# Side-chain changes in an antibody Fv against an HMA domain

The target is an HMA domain-containing protein from Pseudomonadota.

Target sequence: MSAATVHTFQVEGMTCQHCVKAVTEAVKAVDASAEVKVQLSSGVVQVTSAQSDDALIIAIAEAGYGAGLA

Starting Fv, with each chain numbered sequentially: VH: QVQLVQSGAEVKKPGSSVKVSCKASGYTFDSKNINWVRQAPGQGLEYLGIINLDGDNVNYNEKFKGRVTITADKSTSTAYMELSSLRSEDTAVYYCARAYPDPRNPLTYKAVWGQGTMVTVSS VL: DVVMTQSPLSLPVTLGQPASISCRSSQSLQASRWITFLYWFQQRPGQSPRRLIYQVSNRDSGVPDRFSGSGSGTDFTLKISRVEAEDVGVYYCMQALRQPRTFGQGTKLEIK

Predicted starting complex, target first:
Amino acid sequence: MSAATVHTFQVEGMTCQHCVKAVTEAVKAVDASAEVKVQLSSGVVQVTSAQSDDALIIAIAEAGYGAGLA
Amino acid sequence: QVQLVQSGAEVKKPGSSVKVSCKASGYTFDSKNINWVRQAPGQGLEYLGIINLDGDNVNYNEKFKGRVTITADKSTSTAYMELSSLRSEDTAVYYCARAYPDPRNPLTYKAVWGQGTMVTVSS
Amino acid sequence: DVVMTQSPLSLPVTLGQPASISCRSSQSLQASRWITFLYWFQQRPGQSPRRLIYQVSNRDSGVPDRFSGSGSGTDFTLKISRVEAEDVGVYYCMQALRQPRTFGQGTKLEIK
């Protein structure tokens, strides 16, 4: 089990408060113990998780957003 | 097996609206997204927008902003795309599509497309 | 919007010969060190599109191994090692890094 680290992503397409829930649920589907902090104004999402950047980016992208490393 | 079944073909007059449905069958409709794409006769694919079902938000192609409304009804496992103020150039096949996690490998996603809905706009 | 440019737009090929389709994006599609959101779709005559390749080089389930994808950044290629009659159709690349998602113009593959 890898140690949890903080991942920082730039996410596009988050237009409302409900997007916080959608991104959080997408991340938690990959890692239920993850902590997710969403800054709607900037599109920055911080995830504390032992999962890889790639797994988290794919999950956010498949939720319908644009996602990449910040 | 997940399938997307779309409503039937429509013939519309200019200035009217059309609402195309896309019903998911198989397991759960609570997947992350439904995409809408269209294809005019003899033309390529054109993206309309994507709805995220958890956040109830839609990212529209700005070309269609103000004329396209994408919605979903989770109780019936059905997504909808409505295009208003129809013009002859809106004549196209309209597709819905989604991706969902492969149960055997959650890092991979499967894709499924509806059968398409022909919308003909003629006076 | 990210512009996706395919070449050639028309591709006549002799059965059994290789085919190659190029796709260029107006900006990098790289999301991370290992993930690039570039996809390939096939549309056979009279059918809905189907996804062939996801994330540059990964074949979808049921796609023959004669199909392969490669590339990085802004330049991508779909190759068919030996064209079969069933490969006739139009091929599209698509990017999913930026909103809205956008397609290339399509490449029509025909048997000559």

Every structure and outcome here is predicted, and none rests on a measurement.

## Heavy T108V

Binding-wise, the heavy T108V mutant is predicted to be improved, and it becomes the incumbent. The change replaces a hydroxyl with a methyl in CDR-H3, but neither threonine nor valine keeps steady contact with the target. Elsewhere, heavy Gly55 loses its backbone hydrogen bond to target His18. The contacts do not explain the gain.

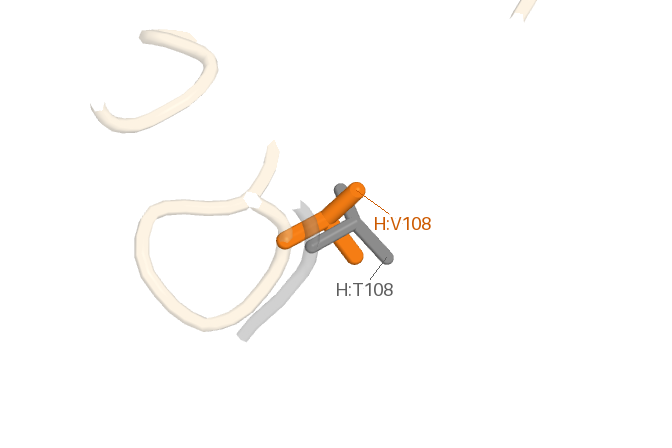
Heavy T108V, with the old side chain gray and the new one orange; target residues, blue in close-ups, are too distant to appear. Here and below, any dashes link polar atoms that lie close in one sampled model; the text counts only contacts that most of the models share.

## Heavy I50Q

With heavy I50Q, the binder is a far weaker predicted hit than the incumbent. Heavy Ile50, in CDR-H2, rests against target Gly64, whereas the mutant cannot be placed reliably on the target. A flexible, polar glutamine may be a poor substitute for a compact hydrocarbon lying against glycine's exposed backbone.

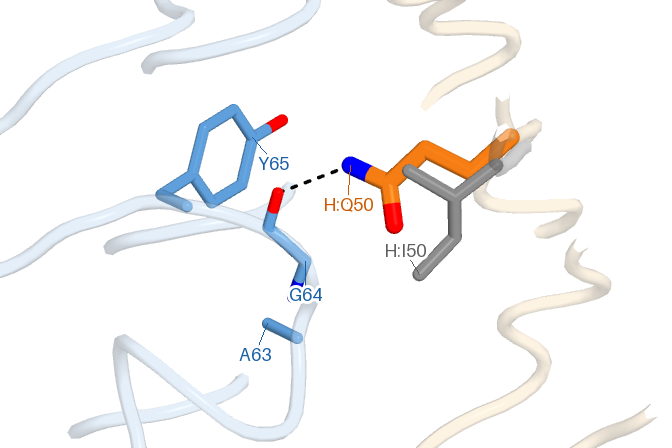
Heavy I50Q beside target Ala63, Gly64 and Tyr65.

## Heavy N33K

In the predictions, heavy N33K appears to compromise binding severely. Heavy Asn33, in CDR-H1, hydrogen-bonds to the backbone of target Glu62; with lysine, no dependable binding arrangement emerges. A positive charge near a glutamate looks attractive, but lysine is probably too long to reproduce the short amide's backbone bond.

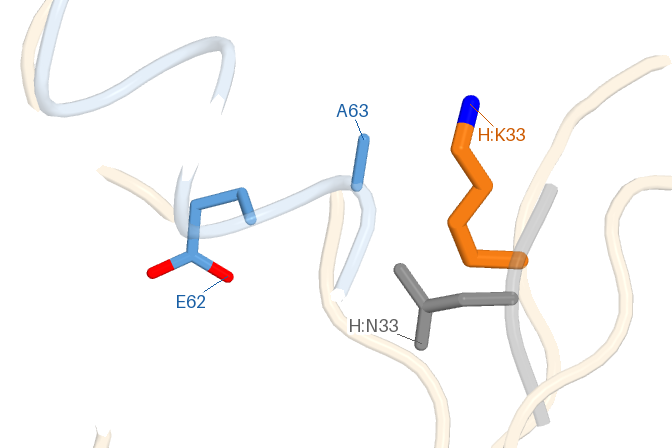
Heavy N33K with target Glu62 and Ala63.

## Light R101T

The bottom line on light R101T is much poorer predicted binding. Light Arg101 reaches from CDR-L3 to hydrogen-bond with the backbone of target Ala61. The mutant's placement is too uncertain to read contacts from, though threonine plausibly cannot span that gap.

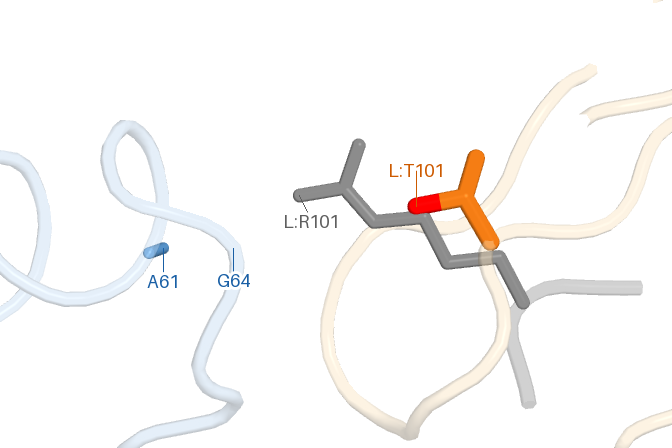
Light R101T near target Ala61 and Gly64.

## Light A31I

Binding-wise, the light A31I mutant is predicted to be badly impaired. Light Ala31, in CDR-L1, makes a backbone-to-backbone hydrogen bond with Leu69 on a target strand. Isoleucine yields no trustworthy complex. Such a bond needs the main chains close together, and a bulkier side chain may hold them apart.

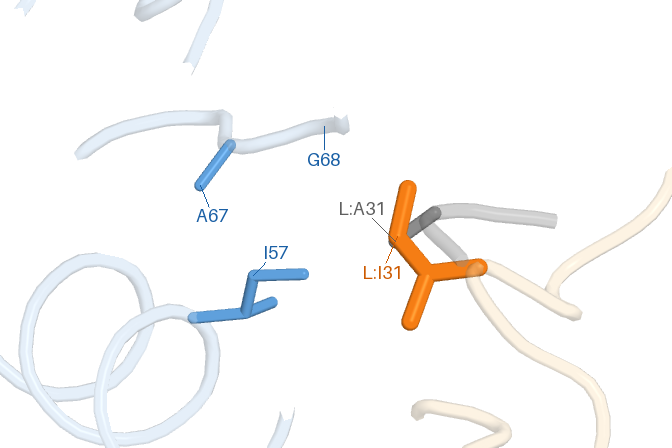
Light A31I with target Ile57, Ala67 and Gly68.

## Light A31F

The binder with light A31F is computed to be a far weaker hit than the incumbent. Again, the backbone pairing with target Leu69 gives way to an unresolved binding mode. Branched and aromatic replacements both fare badly, which suggests a shortage of room.

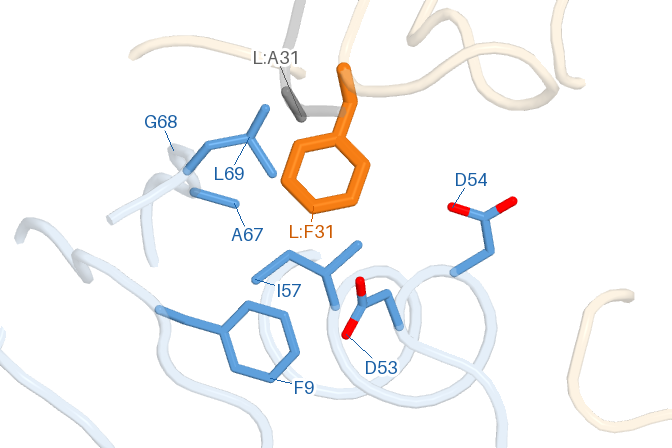
Light A31F among target residues including Phe9, Asp54, Ile57 and Leu69.

## Heavy I50F

As modelled, heavy I50F appears to compromise binding. Phenylalanine keeps the contact with target Gly64 and adds Tyr65, but its neighbours shift. Heavy Asn57 trades packing against target Tyr65 for His18, and heavy Asn33 picks up target Ala63. Heavy Asp54 and Asn59 lose their packing against target Ala22 and Gly13, respectively.

The ring seems to gain contact at the expense of the surrounding loop. Taken with glutamine, it suggests that this position prefers a hydrophobic side chain of moderate size.

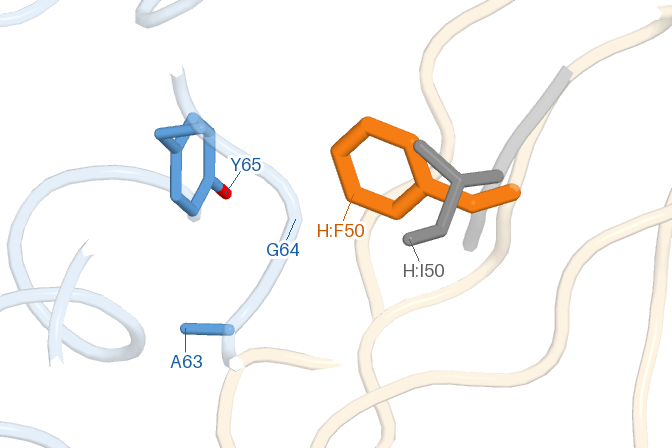
Heavy I50F against target Ala63, Gly64 and Tyr65.

## Light L97Y

The bottom line on light L97Y is improved predicted binding, and the change joins heavy T108V in the incumbent. Light Leu97, in CDR-L3, only grazes target Glu12, Gly66 and Ala67, while tyrosine settles against Ala67. Its broad ring may cover this small strand residue more fully.

Other shifts could contribute. Heavy Gly55 regains its bond to target His18 and light Arg98 gains packing against target Glu12, while heavy Asp54 and Asn57 lose packing against target Ala22 and Tyr65, respectively.

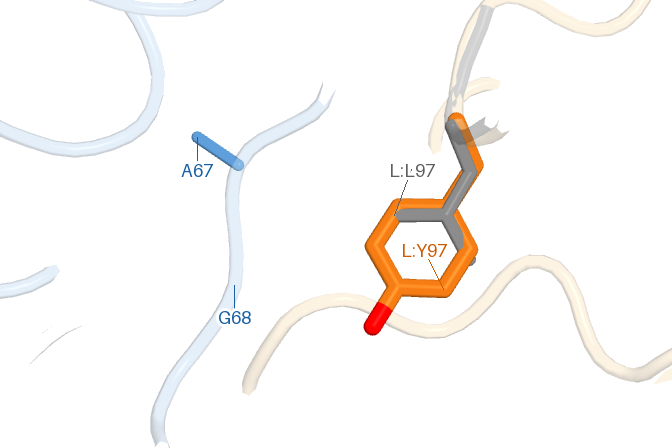
Light L97Y beside target Ala67 and Gly68.

## Light Q99L

Binding-wise, the light Q99L mutant is predicted to be improved, so this change is also carried forward. Light Gln99, in CDR-L3, lies against target Glu12, bonds to it through its own backbone, and also hydrogen-bonds to the backbone of target Gly64. Leucine keeps the Glu12 contacts but gives up the Gly64 bond, and light Arg98 loses its packing against target Glu12.

No new contact accounts for the gain. One possibility is that glutamine's hydrogen bond does not repay the cost of stripping water from its amide.

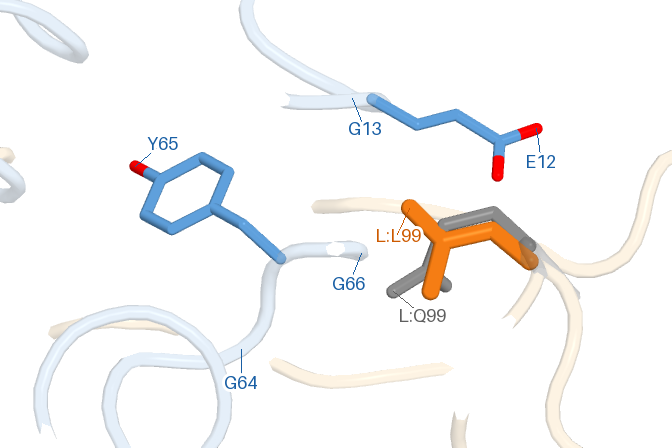
Light Q99L with target Glu12, Gly13, Gly64, Tyr65 and Gly66.

## Heavy Y109K

With heavy Y109K, the binder is a much weaker predicted hit than the incumbent. Heavy Tyr109, in CDR-H3, lies across Ile58 and Glu62 on a target helix. Lysine replaces that packing with a salt bridge to Glu62. In CDR-H2, heavy Asn52 loses its packing against target Ala22, and heavy Gly55 and Asn59 lose hydrogen bonds to target His18 and Gly13. A charge pair apparently cannot replace the ring's broad surface.

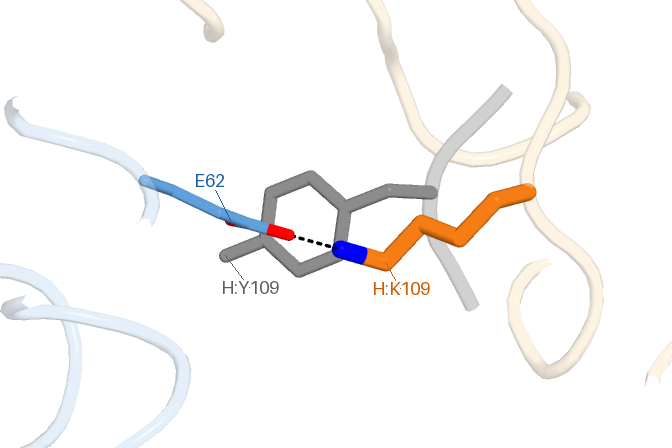
Heavy Y109K near target Glu62, with the old binder laid onto the new pose.

## Light R98P

By computation, light R98P appears to compromise binding sharply. Light Arg98, in CDR-L3, forms a salt bridge with target Glu12, which proline merely brushes. Light Tyr97 gains packing against target Glu12 and Gly66, and light Leu99 against Gly66, but heavy Asn52 and Gly55 lose their contacts with target Ala22 and His18. The missing charge is a likely cause, and proline may also distort the loop.

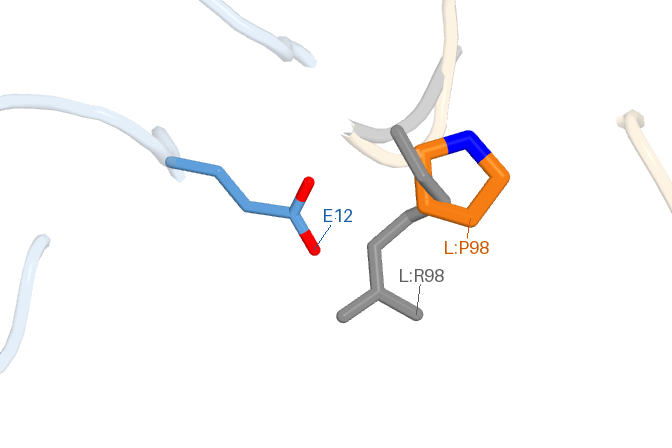
Light R98P beside target Glu12.

## Light I35S

The bottom line on light I35S is far poorer predicted binding. Light Ile35, in CDR-L1, nestles against target Asp54 and Ile58. Serine instead hydrogen-bonds to Asp54 through both backbone and side chain. These bonds must compete with water, and they probably cannot make up for the lost nonpolar packing.

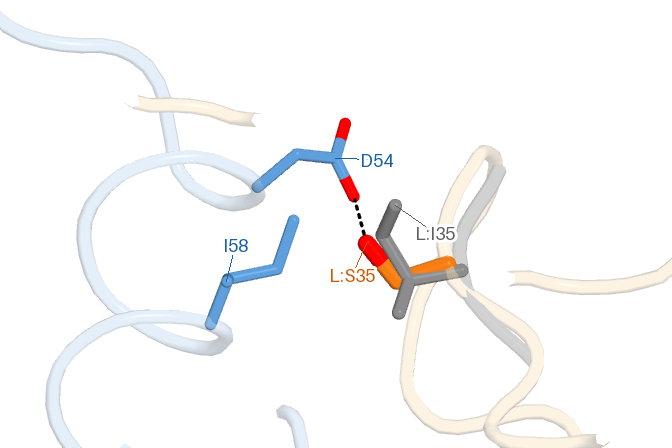
Light I35S with target Asp54 and Ile58.

## Heavy A99H

Binding-wise, the heavy A99H mutant is predicted to be about unchanged, so the incumbent stays. Heavy Ala99, in CDR-H3, scarcely reaches target Glu62, whereas histidine presses against it and forms a hydrogen bond. The cost of burying polar groups may cancel the benefit.

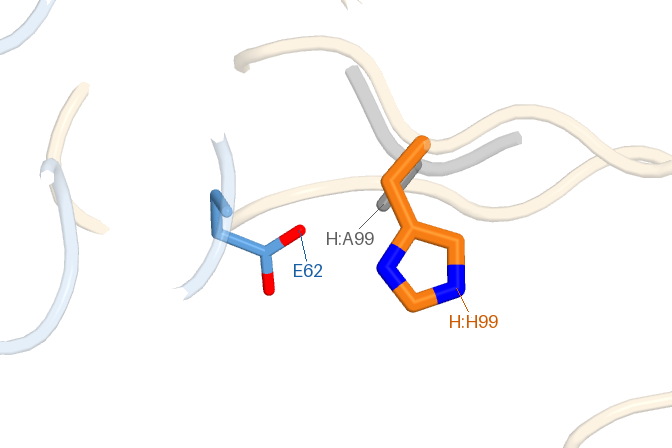
Heavy A99H next to target Glu62.

## Heavy R104N

The binder with heavy R104N is predicted to be a hit comparable to the incumbent, and the change is not kept. Neither residue engages the target consistently from this CDR-H3 position, which fits the neutral result.

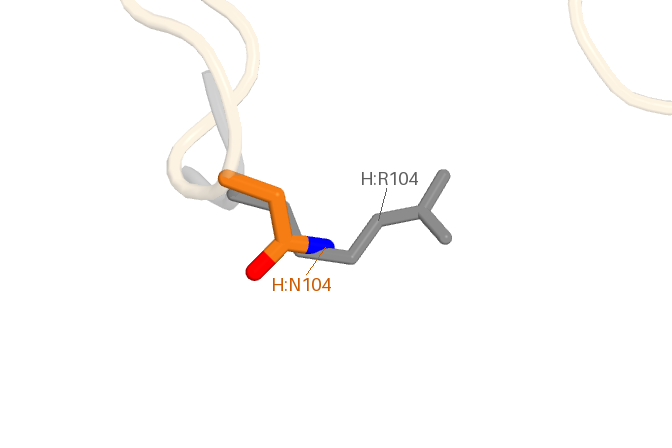
Heavy R104N, with no target residue near enough to draw.

## Light I35R

In the predictions, light I35R appears to compromise binding greatly. Arginine retains isoleucine's packing against target Asp54 and Ile58, adds Ile57, and forms a salt bridge with Asp54, while heavy Gly55 loses its bond to target His18.

These contacts do not readily explain so large a drop. Burying a charge beside the target's isoleucines may be costly, and together with serine, this result points to a need for nonpolar character here.

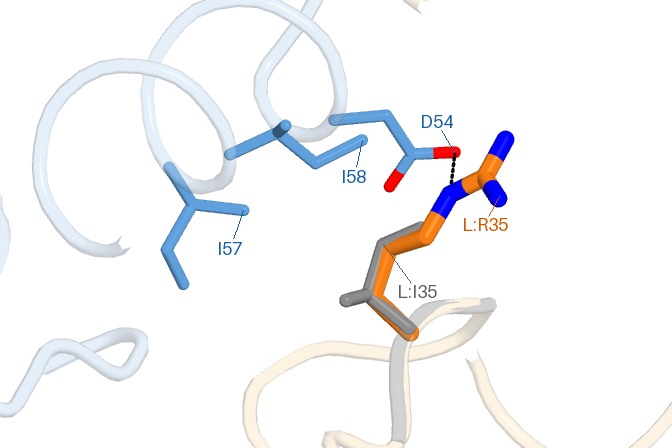
Light I35R among target Asp54, Ile57 and Ile58.

## Heavy T108V + light L97Y + light Q99L

The best design combines these three changes and is predicted to bind far better than the starting Fv, with a confidently modelled interface.

Final sequence: VH: QVQLVQSGAEVKKPGSSVKVSCKASGYTFDSKNINWVRQAPGQGLEYLGIINLDGDNVNYNEKFKGRVTITADKSTSTAYMELSSLRSEDTAVYYCARAYPDPRNPLVYKAVWGQGTMVTVSS VL: DVVMTQSPLSLPVTLGQPASISCRSSQSLQASRWITFLYWFQQRPGQSPRRLIYQVSNRDSGVPDRFSGSGSGTDFTLKISRVEAEDVGVYYCMQAYRLPRTFGQGTKLEIK

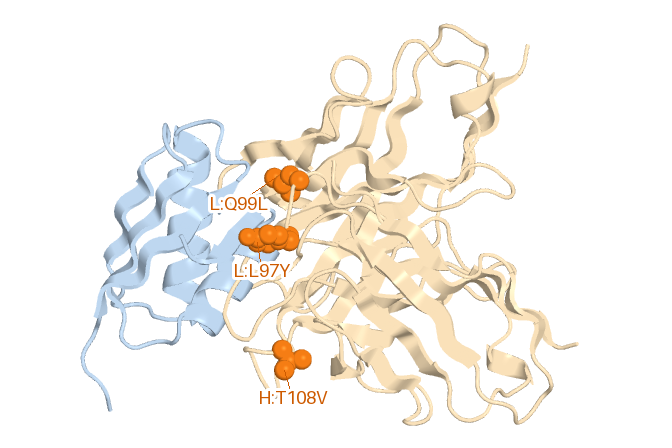
The final complex, with the target pale blue, the binder pale orange, and heavy T108V + light L97Y + light Q99L as orange spheres.

## What this target wants

Along the target helix bearing Asp54, Ile58 and Glu62, the predictions favor nonpolar and aromatic cover from light Ile35 and heavy Tyr109. Light Trp34 and Phe37 also lie there, though neither is tested. Around target Glu12 and Ala67, they favor an aromatic ring at light 97, a salt-bridging arginine at light 98 and leucine at light 99. Valine is preferred to threonine at heavy 108, for reasons the contacts leave open.

Where the binder meets the target's backbone, size and reach seem decisive. The predictions favor a short amide at heavy 33, a long hydrogen-bond donor at light 101, a medium aliphatic side chain at heavy 50 and a small residue at light 31.

They argue against bulk at light 31, proline at light 98, and polar or charged replacements for the residues packed against target Ile58, even when those offer a new hydrogen bond or salt bridge.